A minibinder for Segregation and condensation protein B

One arginine stood out on bacterial Segregation and condensation protein B, gripped by acidic and amide side chains from the first helix of an 82-residue, three-helix minibinder. The binder's second helix lay along a largely nonpolar surface beside it, and its loops reached toward the target's strands and loops.

Target sequence: MMDLRRIIEAVLFSSPKPVKLKTLFRRLDGYKDDDIKQALREVTEEYRNSDRPIEIVPVSGGYQMRTKVEYREWVKRFIKERNPGLTRPMLEALSLIAYKQPITKREIDTLRGVDSTRVIRQLIEKRLIEMAGRTEDVGKPMAFRTTDAFLEAYGLKDIEDLPTLKEIKELEK

Starting binder: DLEPYFNEADRLFKEGIEIAEYYKNPDELIKRVARMGFRFYVLVVLKRIEYGSGKKLRKKIIKVYKILKKKILNFIKEYGSQ

Predicted starting complex, target first:
């Protein structure tokens, strides 16, 4: 039989979320609950006592692997910059553009009730929106649209992966 | 008058991001929290378009906030430290 510590280690490494003790009991049905608890304790201690940069910790959702605190600044340097760090006004404007594109600044201002010049500039600087060309309206105002960087930041394959207005209204239930 | 709800939503998203950053594969979790934040503001915008202003808009925004709060609190509960 395989070493239960290595089995638990592999499960924690592979899991997309924390693993509950009860899940381990249920899925490792060839092993006694006390043996599972002991192996989990042992592998947790192995990581704690090692010079490796990984630890196993209890969280309210179960047990998870995470980096030890002293390495987190290094790890952050390699996390792809996906979260734009947007302010509330930027998120409002971005949402309008995503769902109403192509859309002009005037249209955005009307829907928001405030001047959007600054937030549109900030969204362009973050490469989340871009100019989409001029409209046929009087004055031929510039319209805006989302970019591929927007899709990547939110983990979307294309703009059509956004929920439709109908689907969003169902979320209000 | 709605500012406290927006401030609390922003705080919860920030907490969710901090929790996600400590996970072994934080990129996917950060994106998930970011989408929760985006969906909250999409719903807020849509309610402003639908109801304009006033007490009815306020009630709809508070309802949207409660839905968001439940989702982000569930995330924080699942991934947060004990």
């Amino acid at each position: 039989m395989m070493d239960l510590r290595r089995i638990i280690e592999a499960v924690l490494f592979s899991s997309p979320k924390p693993v509950k003790l009860k899940t381990l009991f249920r899925r490792l049905d060839g092993y006694k609950d006390d043996d599972i608890k002991q192996a989990l304790r042992e592998v947790t201690e192995e990581y704690r006592n090692s010079d490796r940069p990984i630890e196993i910790v209890p969280v309210s959702g179960g047990y998870q692997m995470r980096t030890k605190v002293e390495y987190r600044e290094w790890v952050k340097r390699f996390i792809k910059e996906r979260n734009p760090g947007l302010t509330r006004p930027m998120l409002e404007a971005l949402s309008l553009i995503a769902y109403k594109q192509p859309i002009t600044k005037r249209e955005i201002d009307t829907l928001r009730g405030v001047d959007s010049t600054r937030v549109i500039r900030q969204l362009i600087e973050k490469r989340l929106i871009e100019m989409a060309g001029r409209t046929e309206d009087v004055g031929k105002p510039m319209a805006f649209r989302t970019t591929d960087a927007f899709l990547e930041a939110y983990g979307l394959k294309d703009i059509e992966d956004l929920p439709t207005l109908k689907e969003i209204k169902e979320l209000e239930k | 008058d709605l500012e406290p709800y927006f401030n609390e939503a922003d705080r919860l998203f920030k907490e969710g991001i901090e929790i996600a950053e400590y996970y072994k594969n934080p990129d996917e979790l950060i994106k998930r929290v970011a989408r929760m934040g985006f969906r909250f503001y999409v719903l807020v915008v849509l309610k402003r378009i639908e109801y304009g202003s006033g007490k009815k808009l306020r009630k709809k925004i508070i309802k949207v906030y409660k839905i968001l709060k439940k989702k982000i609190l569930n995330f924080i509960k699942e991934y947060g430290s004990q």

Nothing was measured in a laboratory, so every structure and outcome here was computed. Each step was compared with the working design, the best variant up to that point.

With Y23V+V42M in place, the binder was predicted to roughly match the starting design. Binder Tyr23, in the loop after the first helix, had hydrogen-bonded to the backbone of target Ser15, Pro16 and Lys17, whereas valine only grazed target Gln64. In the second helix, Met42 stayed against target Ser95 and traded Tyr99 for Pro163. The tyrosine's bonds were perhaps dispensable or compensated for, and neither change was kept.

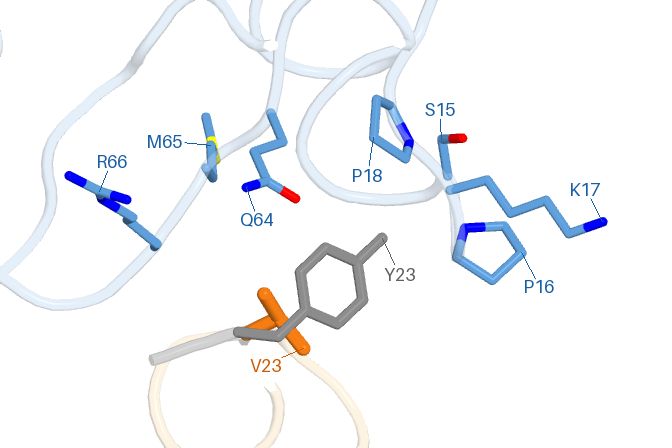
Y23V beside target Ser15, Pro16, Lys17 and Gln64, with the old side chain gray, the new one orange and target residues blue. The close-ups each come from a single predicted structure, whose polar contacts are dashed; the discussion ignores those that don't recur across predictions.

Under E21V+Y23L+E50S, affinity was expected to fall sharply. Binder Glu21 and Glu50 had only brushed target Lys76 and Lys169, and leucine lacks the hydroxyl of Tyr23. Losing favorable charges may have mattered, but the variant could not be placed reliably, so the cause remained open.

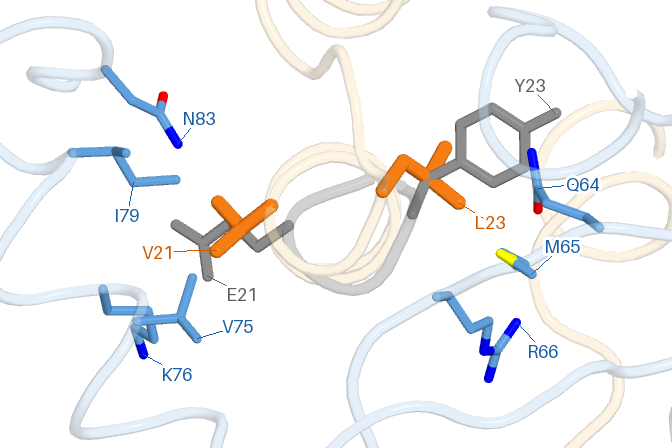
Y23L and E21V near target Gln64, Arg66, Lys76 and Ile79.

Swapped into the working design, Y23F+F38Y severely impaired predicted binding, again leaving no trustworthy arrangement. Binder Phe38, in the second helix, had occupied a pocket formed by target Leu94, Ser95, Phe150, Tyr154 and Leu162. Burying a hydroxyl there could be costly, although the binder lost the hydroxyl at position 23 in the same step.

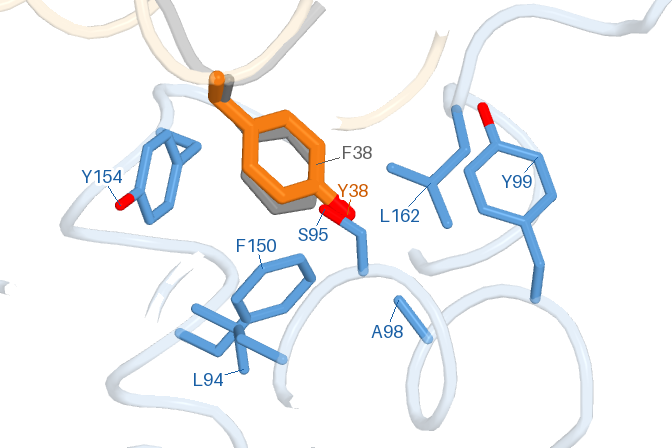
F38Y among target Leu94, Phe150, Tyr154 and Leu162.

With Y22L+F38L+L46I in place, the binder was predicted to outbind the start by a wide margin, and it became the working design. At the end of the first helix, Leu22 kept the tyrosine's contact with target Arg72, added Arg66 and formed backbone hydrogen bonds with Thr67. Binder Leu38 retained target Phe150, Tyr154 and Leu162 while releasing Leu94 and Ser95, and nearby binder Arg35 gained target Gly155 and Leu156. Binder Ile46 held target Ile168 and exchanged Leu165 for Tyr99. Replacing the aromatic rings may have let the helices settle better, but no single change could be credited.

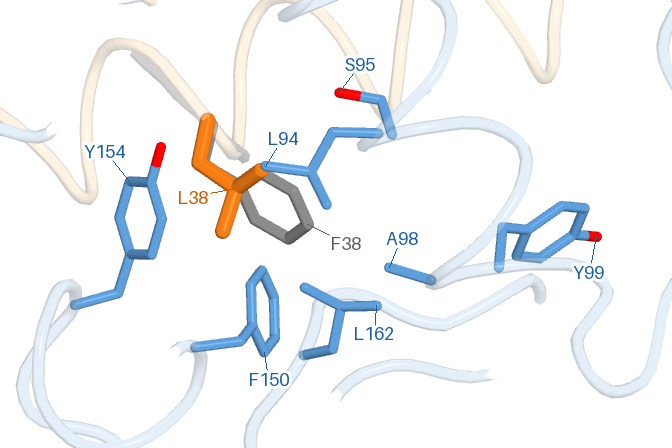
F38L among target Ser95, Phe150, Tyr154 and Leu162.

After K31N+V42S, computed affinity dropped steeply. Binder Lys31 had hydrogen-bonded to the backbone of target Glu152, a bond the shorter asparagine did not make. Binder Val42 had rested on target Ser95, which serine hardly reached. Both changes plausibly loosened the second helix, and the contact between binder Leu38 and target Leu162 also disappeared.

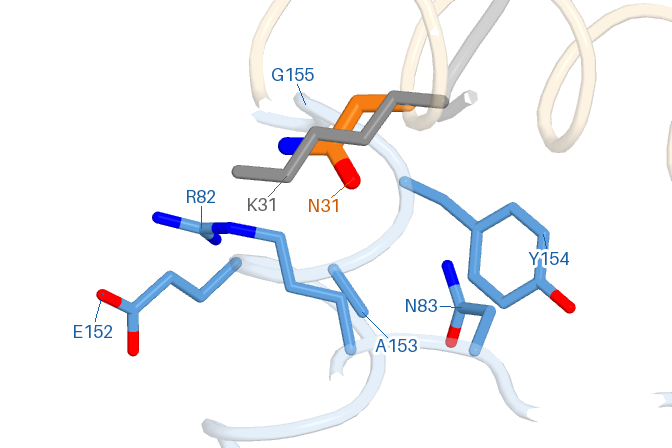
K31N near target Arg82, Glu152 and Ala153.

Introduced into the working design, K24E+D27L+I49V greatly weakened modelled binding. Binder Lys24 had donated a hydrogen bond to the backbone of target Phe13, which a glutamate side chain cannot do. Binder position 27 had no stable partner before or after, and shortening Ile49 removed its packing against target Tyr99. The charge reversal in the loop was a reasonable suspect, though it was not tested alone.

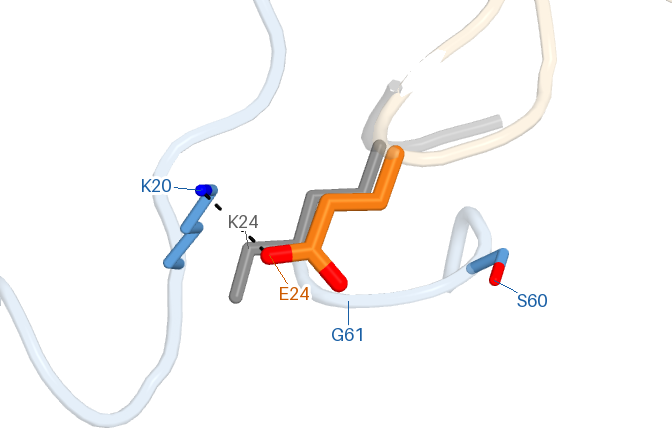
K24E, with the old binder laid onto the new pose, near target Lys20, Ser60 and Gly61.

Carrying Y23L+I30R+V42H, the binder was predicted to underperform the working design. Binder Leu23 still touched target Arg66 but lost the tyrosine's hydrogen bond to it and its packing with Val57 and Gln64. Binder Arg30 gave up target Asn83 and bonded to the backbone of Glu81, while binder His42 added target Tyr99. Binder Arg35 and Leu38 both lost contacts, suggesting that the larger polar side chains had shifted the second helix.

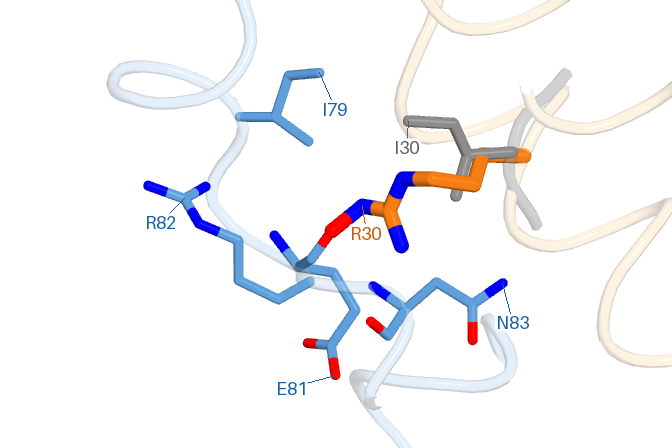
I30R beside target Glu81, Arg82 and Asn83.

Under Y23S+E50L+Q82N, affinity was expected to stay about level, and the working design was retained. Binder Ser23 found no lasting partner, and terminal Asn82 skimmed target Pro58 as glutamine had. Binder Leu50 removed an acid from beside target Glu172 and packed with Leu165 and Lys169. Gains and losses may have cancelled, or each may have been small.

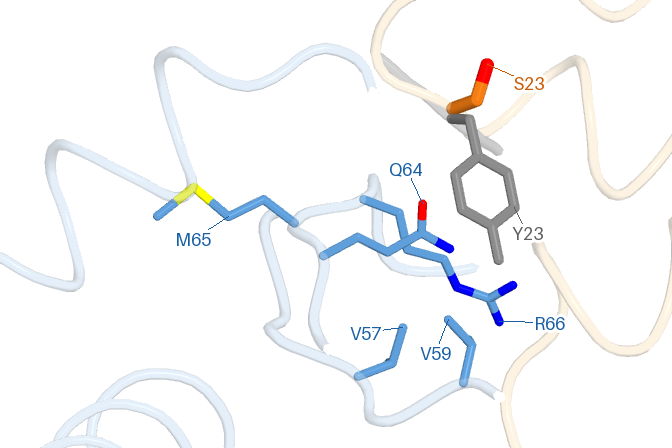
Y23S near target Val57, Gln64 and Arg66.

Swapped into the working design, L38F+L43F impaired predicted binding. Binder Phe38 regained target Leu94 and Ser95, while binder Phe43 kept target Ile168 and moved from Leu171 to the charged Glu172. Meanwhile binder Arg35 lost target Gly155 and Leu156. The ring at position 38 touched more of the pocket, but the added bulk may have spoiled the fit around it.

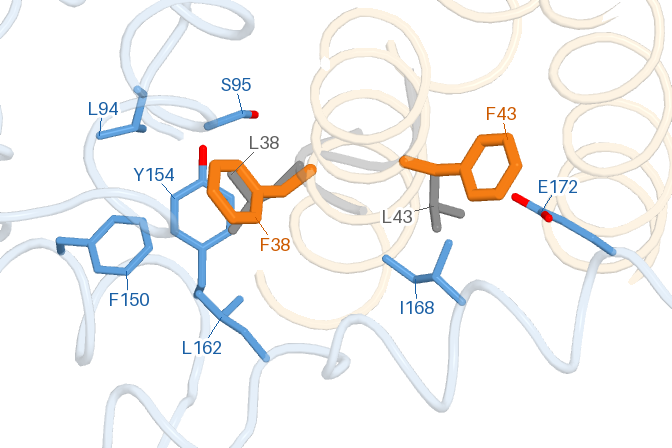
L38F and L43F with target Phe150, Tyr154, Ile168 and Glu172.

With E3F+N7M+K63R in place, the binder fell behind the working design in computed affinity. Binder Glu3 and Asn7 had held Arg88, the target's prominent arginine, through a salt bridge and a hydrogen bond, and their nonpolar replacements scarcely met it. In the third helix, Arg63 added a bond to the backbone of target Glu172, apparently too little to compensate.

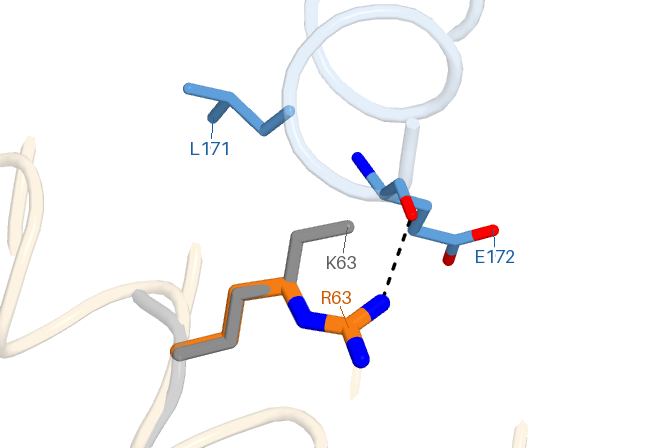
K63R beside target Leu171 and Glu172.

Following L22H+A34G, affinity was predicted to decrease. Binder His22 preserved the leucine's partners and added target Val69. Binder Gly34, however, lacked the methyl group that had lain against target Tyr154, and binder Arg35 again lost target Gly155 and Leu156. Since glycine also tends to destabilize helices, it seemed the likelier cause.

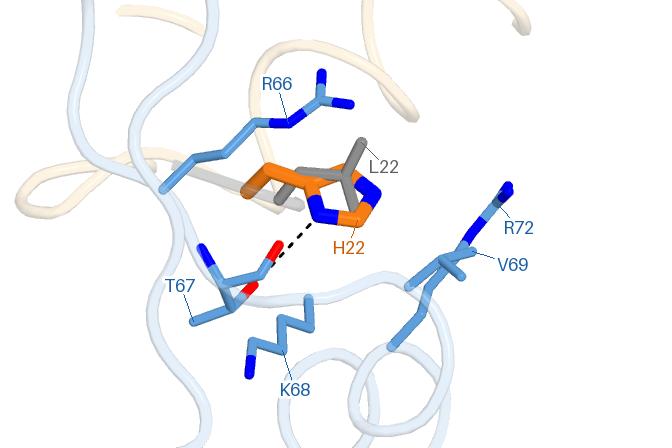
L22H among target Arg66, Thr67, Val69 and Arg72.

Brought into the working design, L22V+L38F reduced modelled binding. Binder Val22 kept the backbone bond to target Thr67 and the contact with Arg72, but no longer reached Arg66. Binder Phe38 spread across the pocket as far as target Ala98. This second setback involving phenylalanine hinted that leucine suited the pocket better, although another change accompanied it both times.

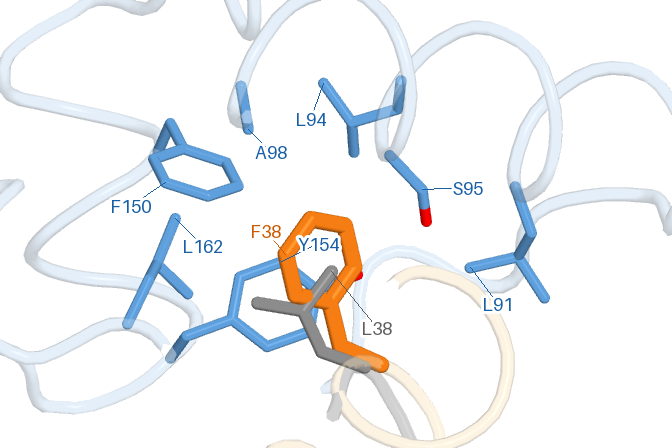
L38F among target Leu94, Ala98, Phe150 and Tyr154.

With D27L+R35P+L38I in place, the binder was expected to trail the working design badly, and no dependable complex emerged. Binder Asp27 had lacked a steady partner, but Arg35 had bonded to the backbone of target Tyr154 and Gly155. Proline would remove those bonds and probably distort the second helix, while the beta-branched Ile38 might fit its pocket differently from leucine.

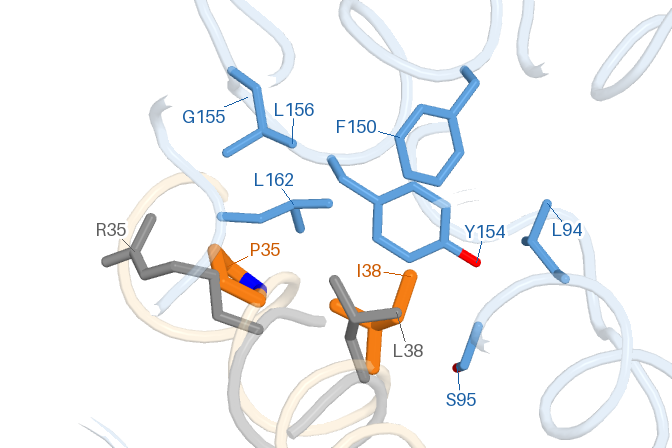
L38I and R35P near target Phe150, Tyr154, Gly155 and Leu156.

Under K47L+S81P, predicted affinity rose, and both changes were carried forward. Binder Leu47 exchanged a salt bridge with target Glu172 for packing against Ile168, and neighboring binder Ile46 gained target Pro163 and Thr164. In the binder's tail, Ser81 had only grazed target Pro58, whereas proline lay against Arg66. A broader nonpolar patch, a stiffer tail or both could explain the gain.

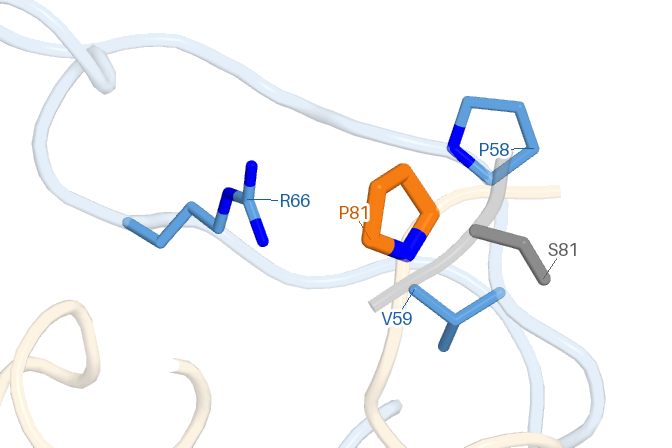
S81P near target Pro58, Val59 and Arg66.

Swapped into this new working design, L22Y+G37F+V42D sharply impaired computed binding. Binder Tyr22 kept the backbone bond to target Thr67 but left Arg66 and Val69 for Ile79. Binder Phe37 found no stable contact where glycine had brushed target Leu91. Binder Asp42 hydrogen-bonded to target Ser95, yet placing a charge in the helix's nonpolar face probably cost more than that bonding returned.

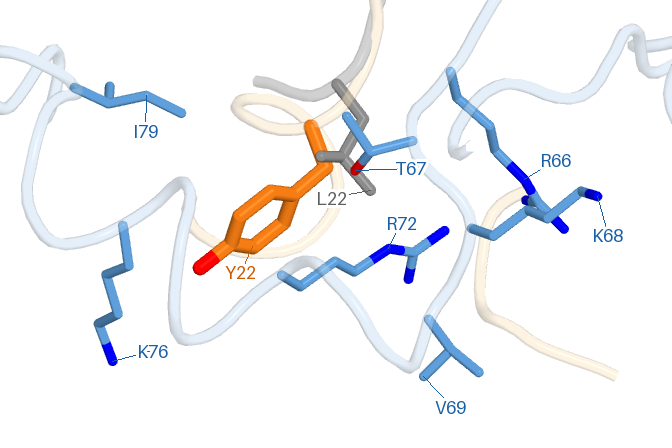
L22Y among target Thr67, Val69, Arg72 and Ile79.

With E21L+Y23S in place, the binder was predicted to outbind the working design, and both changes were kept. In the first helix, Leu21 retained target Lys76 and Ile79 and added Val75, a patch well suited to a nonpolar side chain. Binder Ser23 gave up the tyrosine's packing with target Pro18 and Gln64 for a hydrogen bond to Arg66, which also bonded to the backbone of binder Ile19 and Tyr79. Y23S had earlier appeared in a neutral step, so Leu21 may have contributed more, but the backgrounds differed.

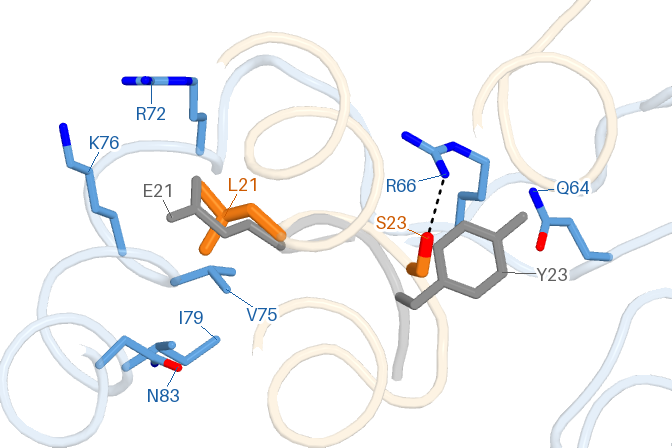
E21L and Y23S near target Arg66, Val75, Lys76 and Ile79.

That variant was the best overall, with a confidently modelled interface and far better predicted binding than the start. It carried E21L+Y22L+Y23S+F38L+L46I+K47L+S81P.

Final binder: DLEPYFNEADRLFKEGIEIALLSKNPDELIKRVARMGLRFYVLVVILRIEYGSGKKLRKKIIKVYKILKKKILNFIKEYGPQ

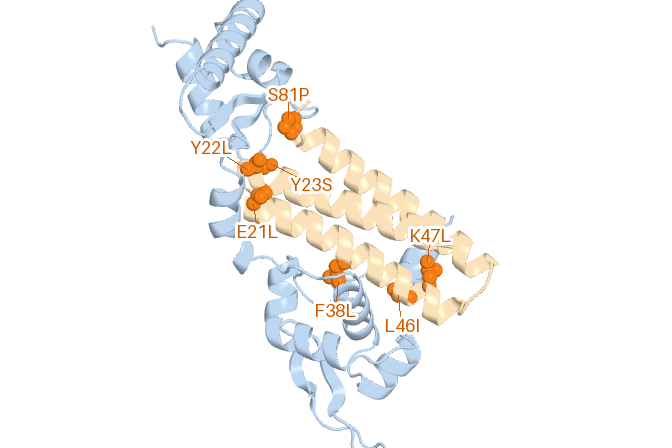
The whole final complex, with the target pale blue, the binder pale orange and side chains that differ from the start as orange spheres.

Taken together, the predictions favored a largely aliphatic face on the binder's second helix: Ala34 against target Tyr154, Leu38 in the target's Phe150, Tyr154 and Leu162 pocket, Val42 on target Ser95, and Ile46 and Leu47 around target Ile168. They also favored leucines at binder positions 21 and 22, against the target stretch from Thr67 to Ile79, and a tail proline beside target Arg66. Polar anchors surrounded this packing, with binder Glu3, Asn7 and Asp10 holding target Arg88, and binder Lys24, Lys31 and Arg35 donating hydrogen bonds to the target's backbone. Binder position 23 did not need an aromatic ring.

Because changes always came in groups, the cautions remained inferences. The predictions disfavored variants with aromatic residues at binder position 38, polar or charged ones at 42, glycine at 34, proline at 35, an acid at 24, or nonpolar replacements for the partners of target Arg88.